Fitting a nanobody to a greasy patch with acidic edges

How do you cover a hydrophobic surface that has charged groups along its border? This site, on a nucleotidyltransferase domain-containing protein from Pyrobaculum, sets a helix rich in alanine beside a strand rich in valine, with aspartates scattered around them. Burying nonpolar atoms generally pays, but stripping water from a carboxylate is costly.

The target sequence: MAIADALRSINWGRWDVEYVVLFGSAARGGAYEDVDLAVYFAGEPDLAAVAEIADAASKATGNPHVDVVVLNWDVPCALMEEIYTKGVLIYAKSRERYIDDLAKRLAICWDFEISYRKLHLLETALRAVKSRWQS

The starting nanobody: QVQLQESGGGLVQAGGSLRLSCAASGTDFDNYAYGWYRQAPGKQREWVAGIFNGRKPSYADFVKGRFTISRDNAKNTVFLQMNSLKPEDTAVYYCNRSPYYRLSFDDPWGKGTQVTVSS

Predicted structure:
Amino acid sequence: MAIADALRSINWGRWDVEYVVLFGSAARGGAYEDVDLAVYFAGEPDLAAVAEIADAASKATGNPHVDVVVLNWDVPCALMEEIYTKGVLIYAKSRERYIDDLAKRLAICWDFEISYRKLHLLETALRAVKSRWQS
Amino acid sequence: QVQLQESGGGLVQAGGSLRLSCAASGTDFDNYAYGWYRQAPGKQREWVAGIFNGRKPSYADFVKGRFTISRDNAKNTVFLQMNSLKPEDTAVYYCNRSPYYRLSFDDPWGKGTQVTVSS
Repeated sequence: MAIADALRSINWGRWDVEYVVLFGSAARGGAYEDVDLAVYFAGEPDLAAVAEIADAASKATGNPHVDVVVLNWDVPCALMEEIYTKGVLIYAKSRERYIDDLAKRLAICWDFEISYRKLHLLETALRAVKSRWQS
Repeated sequence: QVQLQESGGGLVQAGGSLRLSCAASGTDFDNYAYGWYRQAPGKQREWVAGIFNGRKPSYADFVKGRFTISRDNAKNTVFLQMNSLKPEDTAVYYCNRSPYYRLSFDDPWGKGTQVTVSS
């Protein structure tokens, strides 16, 4: 896709990043207004580097609406799932690092979801028991 | 709904100082990053400085050493102290917020405050 090719043309090596993922509607190939990027930094990220990346992506794609998610920070699980399961990898210093992070981070999020589902099932069972007791 | 209101702009001679304020109404001030941007006529809006609660402030190279960003959580206010001003600092300055884990141009913006630096 043209957006992904434009983003891949950026010299990502000028920042200390491990990988970059395109996500959101632009990654899915439909109509979009925003370019959504997720970036994992090798070192400590700062807003100056994030702003430089956003500017570079805006110039490369011709789209002024670029959002940059910093994967090093505390990202909500719903967003993390979208990034790792539906995103398009743009750059990776090590594909093995990217795959390892995907597996570890999604396992954490999915373990939380499984625990929540188990709790919901228990609540449902308890309501059923209570209903029988009242009859 | 969050509203951002910038103030403190004005006309100043080169070498002078101004202090900009950004008052944030609404909730959850502590959980957002705040940034200052500027836009001169005929130029793209550019990031100037950013601050997140509990992290060191960040600055664009063109203002490092001259500008200082700070926040007062009790007053829900972000400040930009601008010293050693140059004519090329002339622009409308905007305050913006983002969730602490991202930088976004689609989050609420203020109306801006004009800074004019004469030589």

Every structure and binding outcome here is computed, not measured. Residues are numbered sequentially along each chain, without an antibody numbering scheme. Each round mutates the template, the best nanobody so far, and CDR1 to CDR3 are its binding loops.

What does R55S+L103I+D106T do to the starting design?

Result: Predicted affinity falls. In the template, CDR2's Arg55 forms a salt bridge with target Glu44, while CDR3's Leu103 rests on target Val50 and Ala51 and its Asp106 sits near two target aspartates. The variant cannot be placed reliably, so contacts cannot say which change hurts.

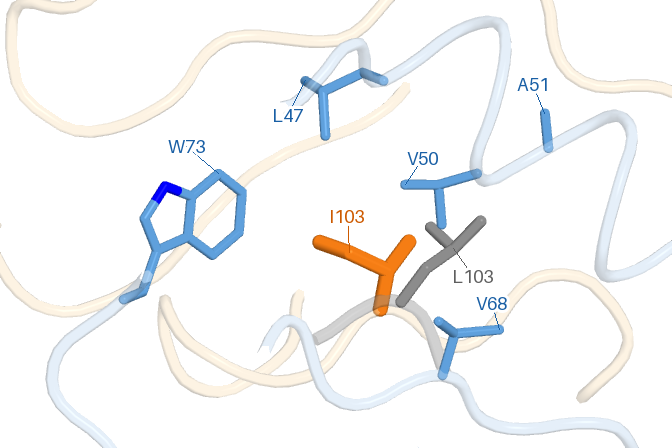
L103I beside target Leu47, Val50 and Ala51, with the old side chain gray, the new one orange and target residues blue. These views use one predicted model apiece and draw its polar contacts as dashes; the text goes by what most predictions agree on, which may be fewer bonds.

How does R55T+Y100F fare?

Result: It is a poorer predicted binder, with no dependable pose. Threonine cannot keep Arg55's salt bridge, and phenylalanine lacks the hydroxyl of Tyr100, a CDR3 residue that hydrogen-bonds to target Asp74. Either loss could matter, but neither is tested alone.

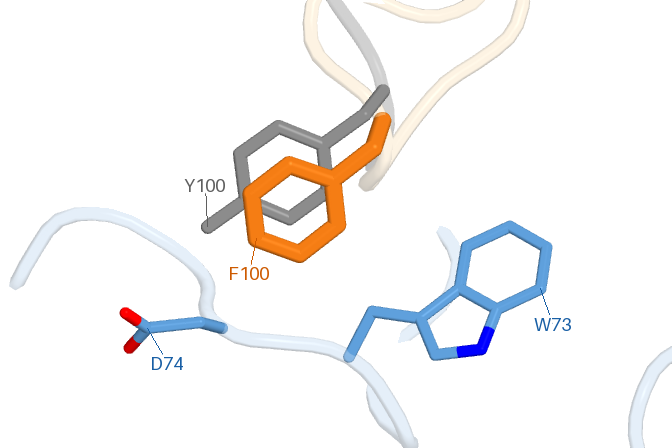
Y100F next to target Trp73 and Asp74.

What about F52T+Y100A?

Result: Predicted affinity rises sharply, and this becomes the template. In CDR2, Phe52 has no lasting contact, whereas Thr52 settles against target Leu47. Ala100 gives up the bonds to target Asp74 and only grazes Trp73. Meanwhile, binder Tyr101 reaches target Leu79, binder Arg102 gains a salt bridge with target Asp36, and binder Arg55 loses its contacts. Removing two bulky rings may let the loops seat differently, though the credit cannot be divided.

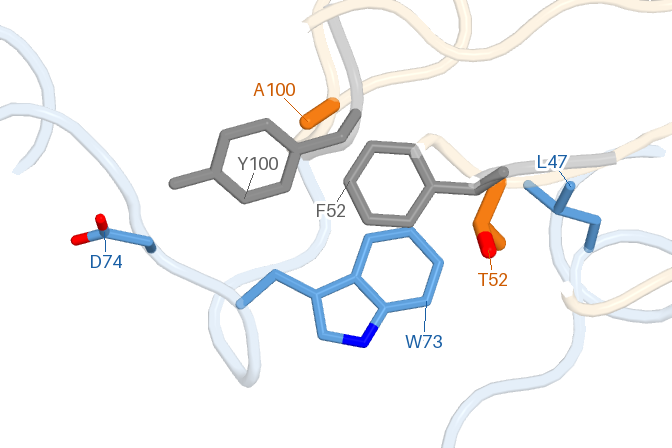
Y100A and F52T with target Leu47, Trp73 and Asp74.

Does F105Q+D106P make a difference?

Result: Predicted affinity holds about level, and the template stays. In CDR3, Gln105 only skims target Val66, which Phe105 leans on. Pro106 removes a negative charge near target Asp34 and Asp67, so a loss and a gain may cancel.

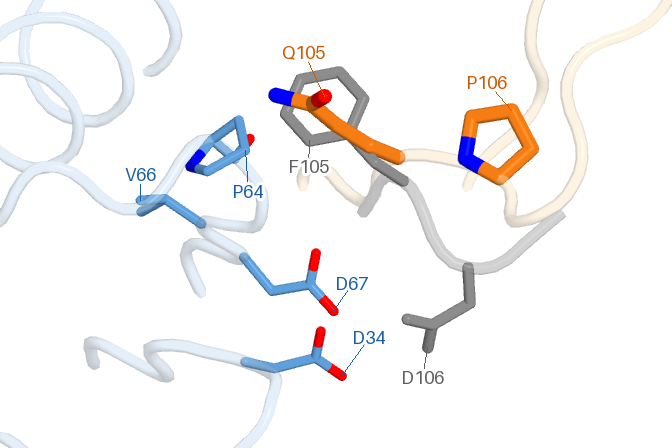
F105Q and D106P near target Asp34, Val66 and Asp67.

What happens with L103I+F105L+D106T?

Result: This is a far poorer predicted binder. The mutations reshape the CDR3 side chains covering target Val50, Ala51 and Val66 and remove a charge, but no trustworthy structure emerges to explain the drop.

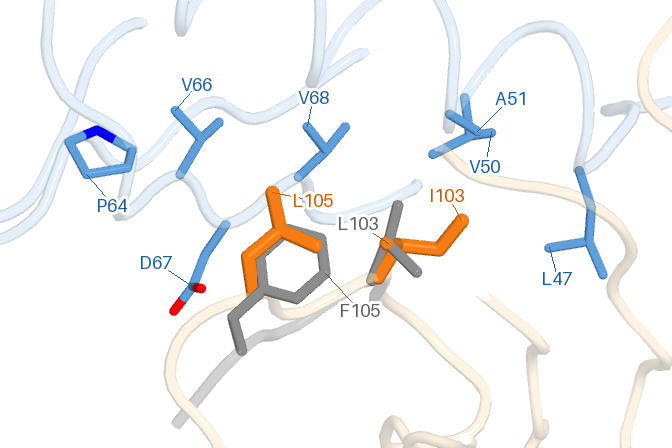
L103I and F105L with target Val50, Ala51 and Val66.

Where does S104N+D106I lead?

Result: Predicted affinity falls steeply. Asn104 keeps serine's hydrogen bond to target Asp67, and Ile106 finds no stable partner. Between them, binder Phe105 loses both its packing on target Val66 and its backbone bond to Asp67, suggesting that this stretch of CDR3 is displaced.

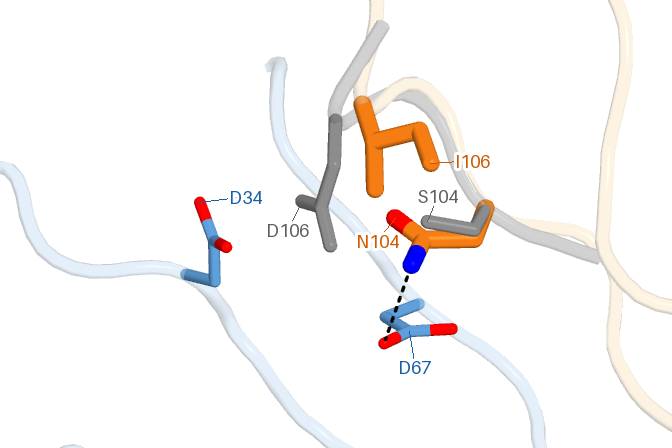
S104N and D106I near target Asp34 and Asp67.

How does A33I+R102Q+D106T compare?

Result: It is a better predicted binder and the new template. In CDR1, Ile33 reaches target Leu47 and Trp73, where alanine makes no steady contact. Gln102 surrenders salt bridges to target Asp36 and Asp67 but still lies against Val69. Thr106 takes away the charge facing target Asp34 and Asp67. Added packing and reduced repulsion plausibly outweigh the lost bridges.

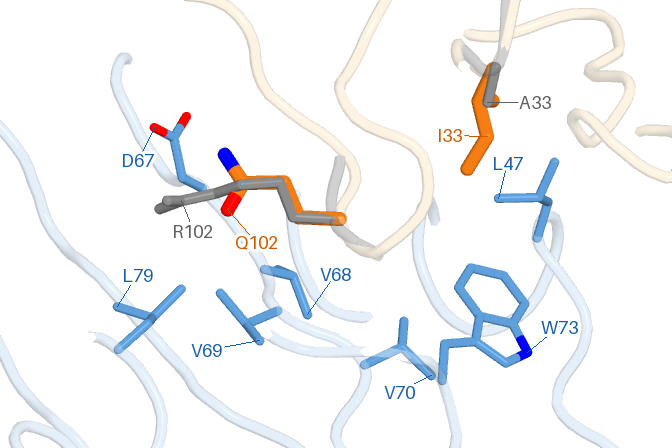
R102Q and A33I with target Leu47, Asp67, Val69 and Trp73.

What comes of G50F+L103M+S104K?

Result: Predicted affinity drops a long way, and the pose is uncertain. Binder Gly50 lies just off target Leu47, Leu103 sits on the target helix, and Ser104 bonds to target Asp67. Larger or longer side chains might crowd these spots, but that is conjecture.

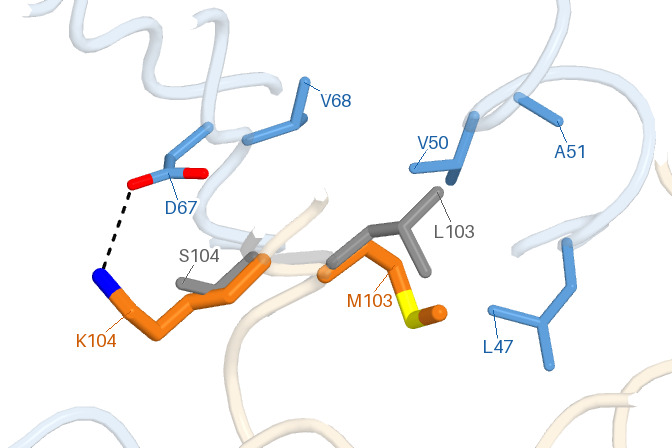
L103M and S104K beside target Val50, Ala51 and Asp67.

And I51M+A100V+Q102M?

Result: Predicted affinity is essentially unchanged, so none is kept. Binder Met51 and Val100 remain on the fringe, like the residues they replace. Met102 touches target Asp67 as well as Val69, and binder Phe105 gains contacts with target Ala54 and Val66, without evident benefit.

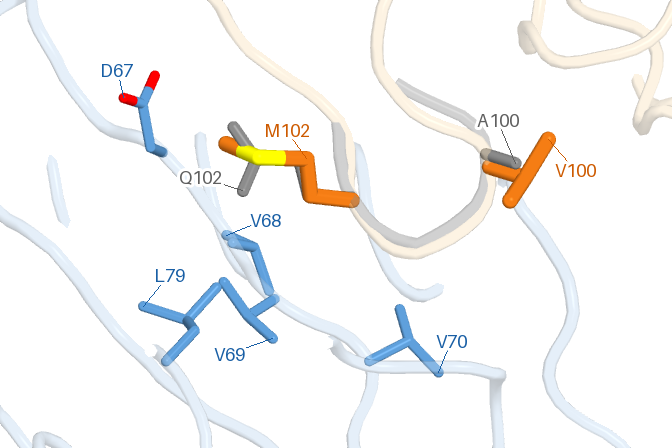
Q102M and A100V with target Asp67, Val69 and Leu79.

What is the effect of L103N+S104N?

Result: The variant is a much poorer predicted binder. Asn103 retains the backbone bond to target Val68 and the contact with Val50, but loses Ala51. Asn104 touches target Asp67 without serine's hydrogen bond. That missing bond and a polar amide on a greasy surface are both likely costs.

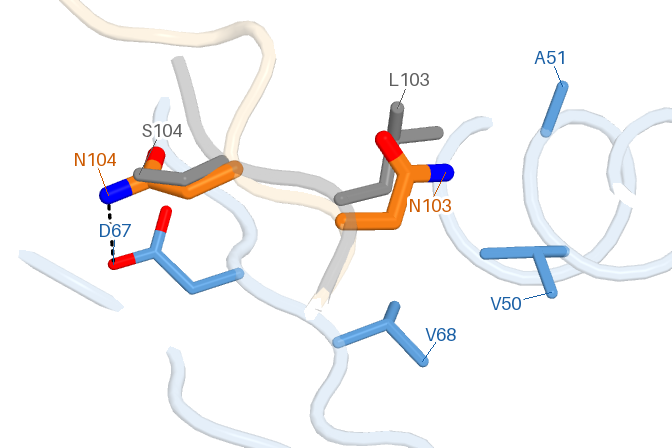
L103N and S104N with target Val50, Ala51, Asp67 and Val68.

How does the template take T52L+L103E+F105E?

Result: Predicted affinity falls heavily, and no convincing pose is found. Two new carboxylates near an acidic strand could be repelled, and they replace hydrophobic side chains. The swap of binder Thr52, which contacts target Leu47, may also contribute.

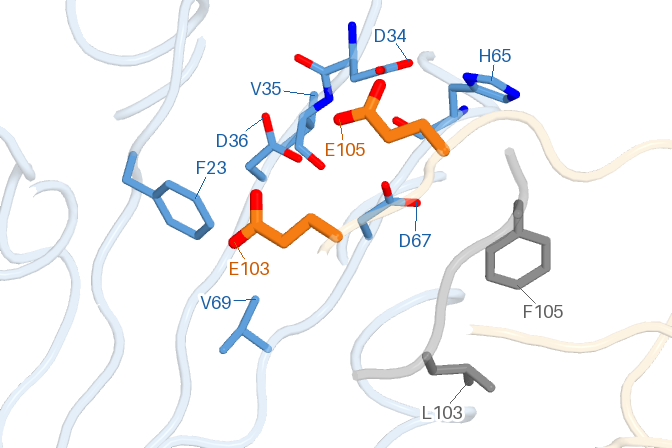
L103E and F105E, laid onto the template's pose, with target Asp34, Asp36, His65 and Asp67.

What does N53P+L103I change?

Result: Predicted affinity stays about the same, as does the template. Binder position 53 has no steady contact either way. Ile103 trades target Ala51 for Leu47 while keeping Val50 and the backbone bond to Val68, so isoleucine seems an acceptable substitute here.

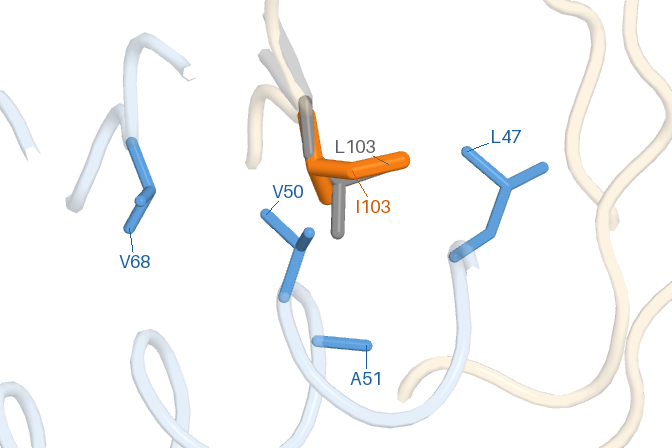
L103I among target Leu47, Val50, Ala51 and Val68.

How about I33V+S58T?

Result: This round gives a poorer predicted binder. The shorter Val33 holds target Leu47 but no longer reaches Trp73. In CDR2, Thr58 lies against target Asp46, Leu47 and Ala48 but drops serine's hydrogen bond to Asp46. Binder Phe105 also shifts its contacts, leaving the cause unresolved.

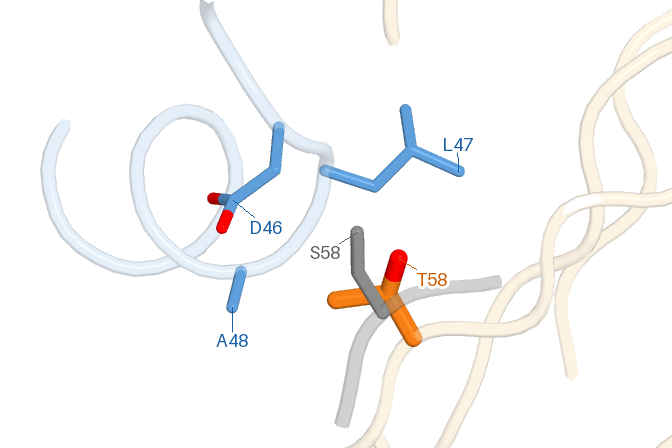
S58T beside target Asp46, Leu47 and Ala48.

What follows from L103I+F105L+D107G?

Result: Predicted affinity rises, making this the template. Ile103 covers target Leu47 and Val50. Leu105 nestles against target Ala54 and Val66, exchanging a backbone bond to Asp67 for one to the Val66 backbone. Binder Thr106 now bonds to target Asp67, although binder Ile33 and Ser58 let go of target Trp73 and Asp46.

Gly107 has no steady contact, but its flexibility or lack of charge may help the loop settle. Ile103, Leu105 and Thr106 together fare badly in round five, so their value appears to depend on the surrounding sequence.

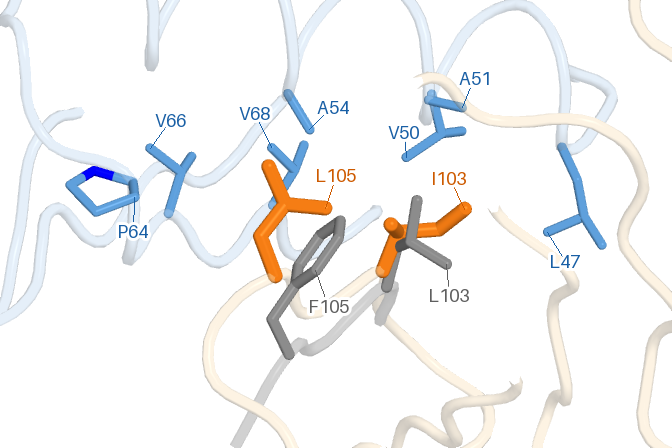
L103I and F105L with target Leu47, Val50, Ala54 and Val66.

How does I33L+I103F+T106Q turn out?

Result: Predicted affinity declines. Leu33 regains target Trp73, Phe103 leaves target Leu47 for Ala51 and Ala54, and Gln106 bonds to both target Asp34 and Asp67 while losing threonine's contact with His65. These reasonable-looking contacts do not explain the decline.

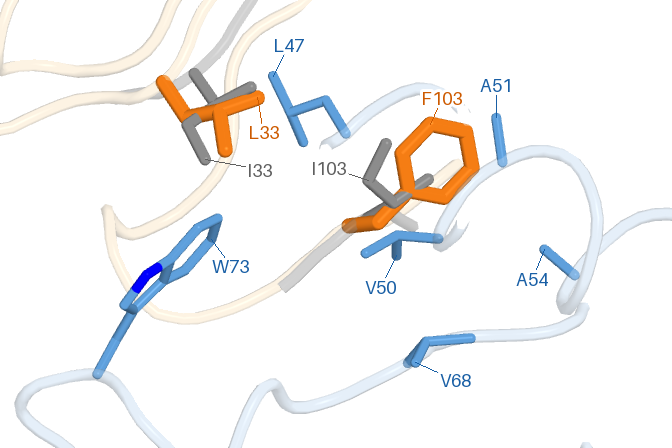
I103F and I33L with target Leu47, Ala51, Ala54 and Trp73.

What does T52F+I103R+T106D bring?

Result: It is a far poorer predicted binder. Phe52 loses target Leu47, Arg103 lays a charged side chain across target Val50 and Ala54, and Asp106 again faces target Asp34 and Asp67. Binder Leu105 also loses its packing and backbone bond. Misplaced charge probably contributes, though no single mutation is isolated.

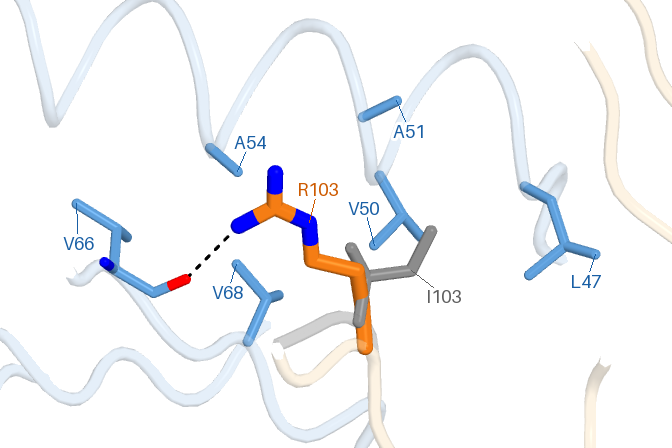
I103R with target Val50, Ala54, Val66 and Val68.

The best design comes from round fourteen and carries A33I+F52T+Y100A+R102Q+L103I+F105L+D106T+D107G. It is a far better predicted binder than the start, with a confidently modelled interface.

Its sequence: QVQLQESGGGLVQAGGSLRLSCAASGTDFDNYIYGWYRQAPGKQREWVAGITNGRKPSYADFVKGRFTISRDNAKNTVFLQMNSLKPEDTAVYYCNRSPAYQISLTGPWGKGTQVTVSS

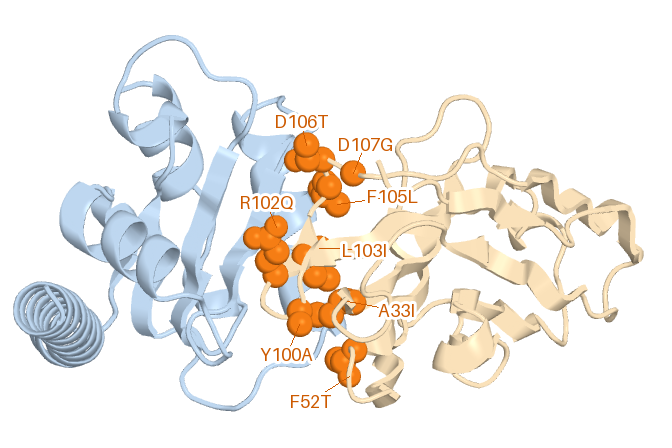
The final complex, with the target pale blue, the nanobody pale orange and side chains that differ from the start as orange spheres.

For this target, the predictions favor a CDR3 that pairs with the strand, its backbone at 101, 103 and 105 bonding to target Val70, Val68 and Val66. Those positions suit side chains that cover nonpolar surface: tyrosine at 101, leucine or isoleucine at 103 and, in a suitable background, leucine at 105. Small hydroxyl residues at 104 and 106 serve target Asp67, while binder Ile33, Thr52, Ser58 and framework Trp47 surround target Leu47.

The predictions lean against polar or charged residues at 103, negative charge facing target Asp34 and Asp67, and paired bulky rings at 52 and 100. Because these preferences come from combined mutations, each is best rechecked in the sequence it will join.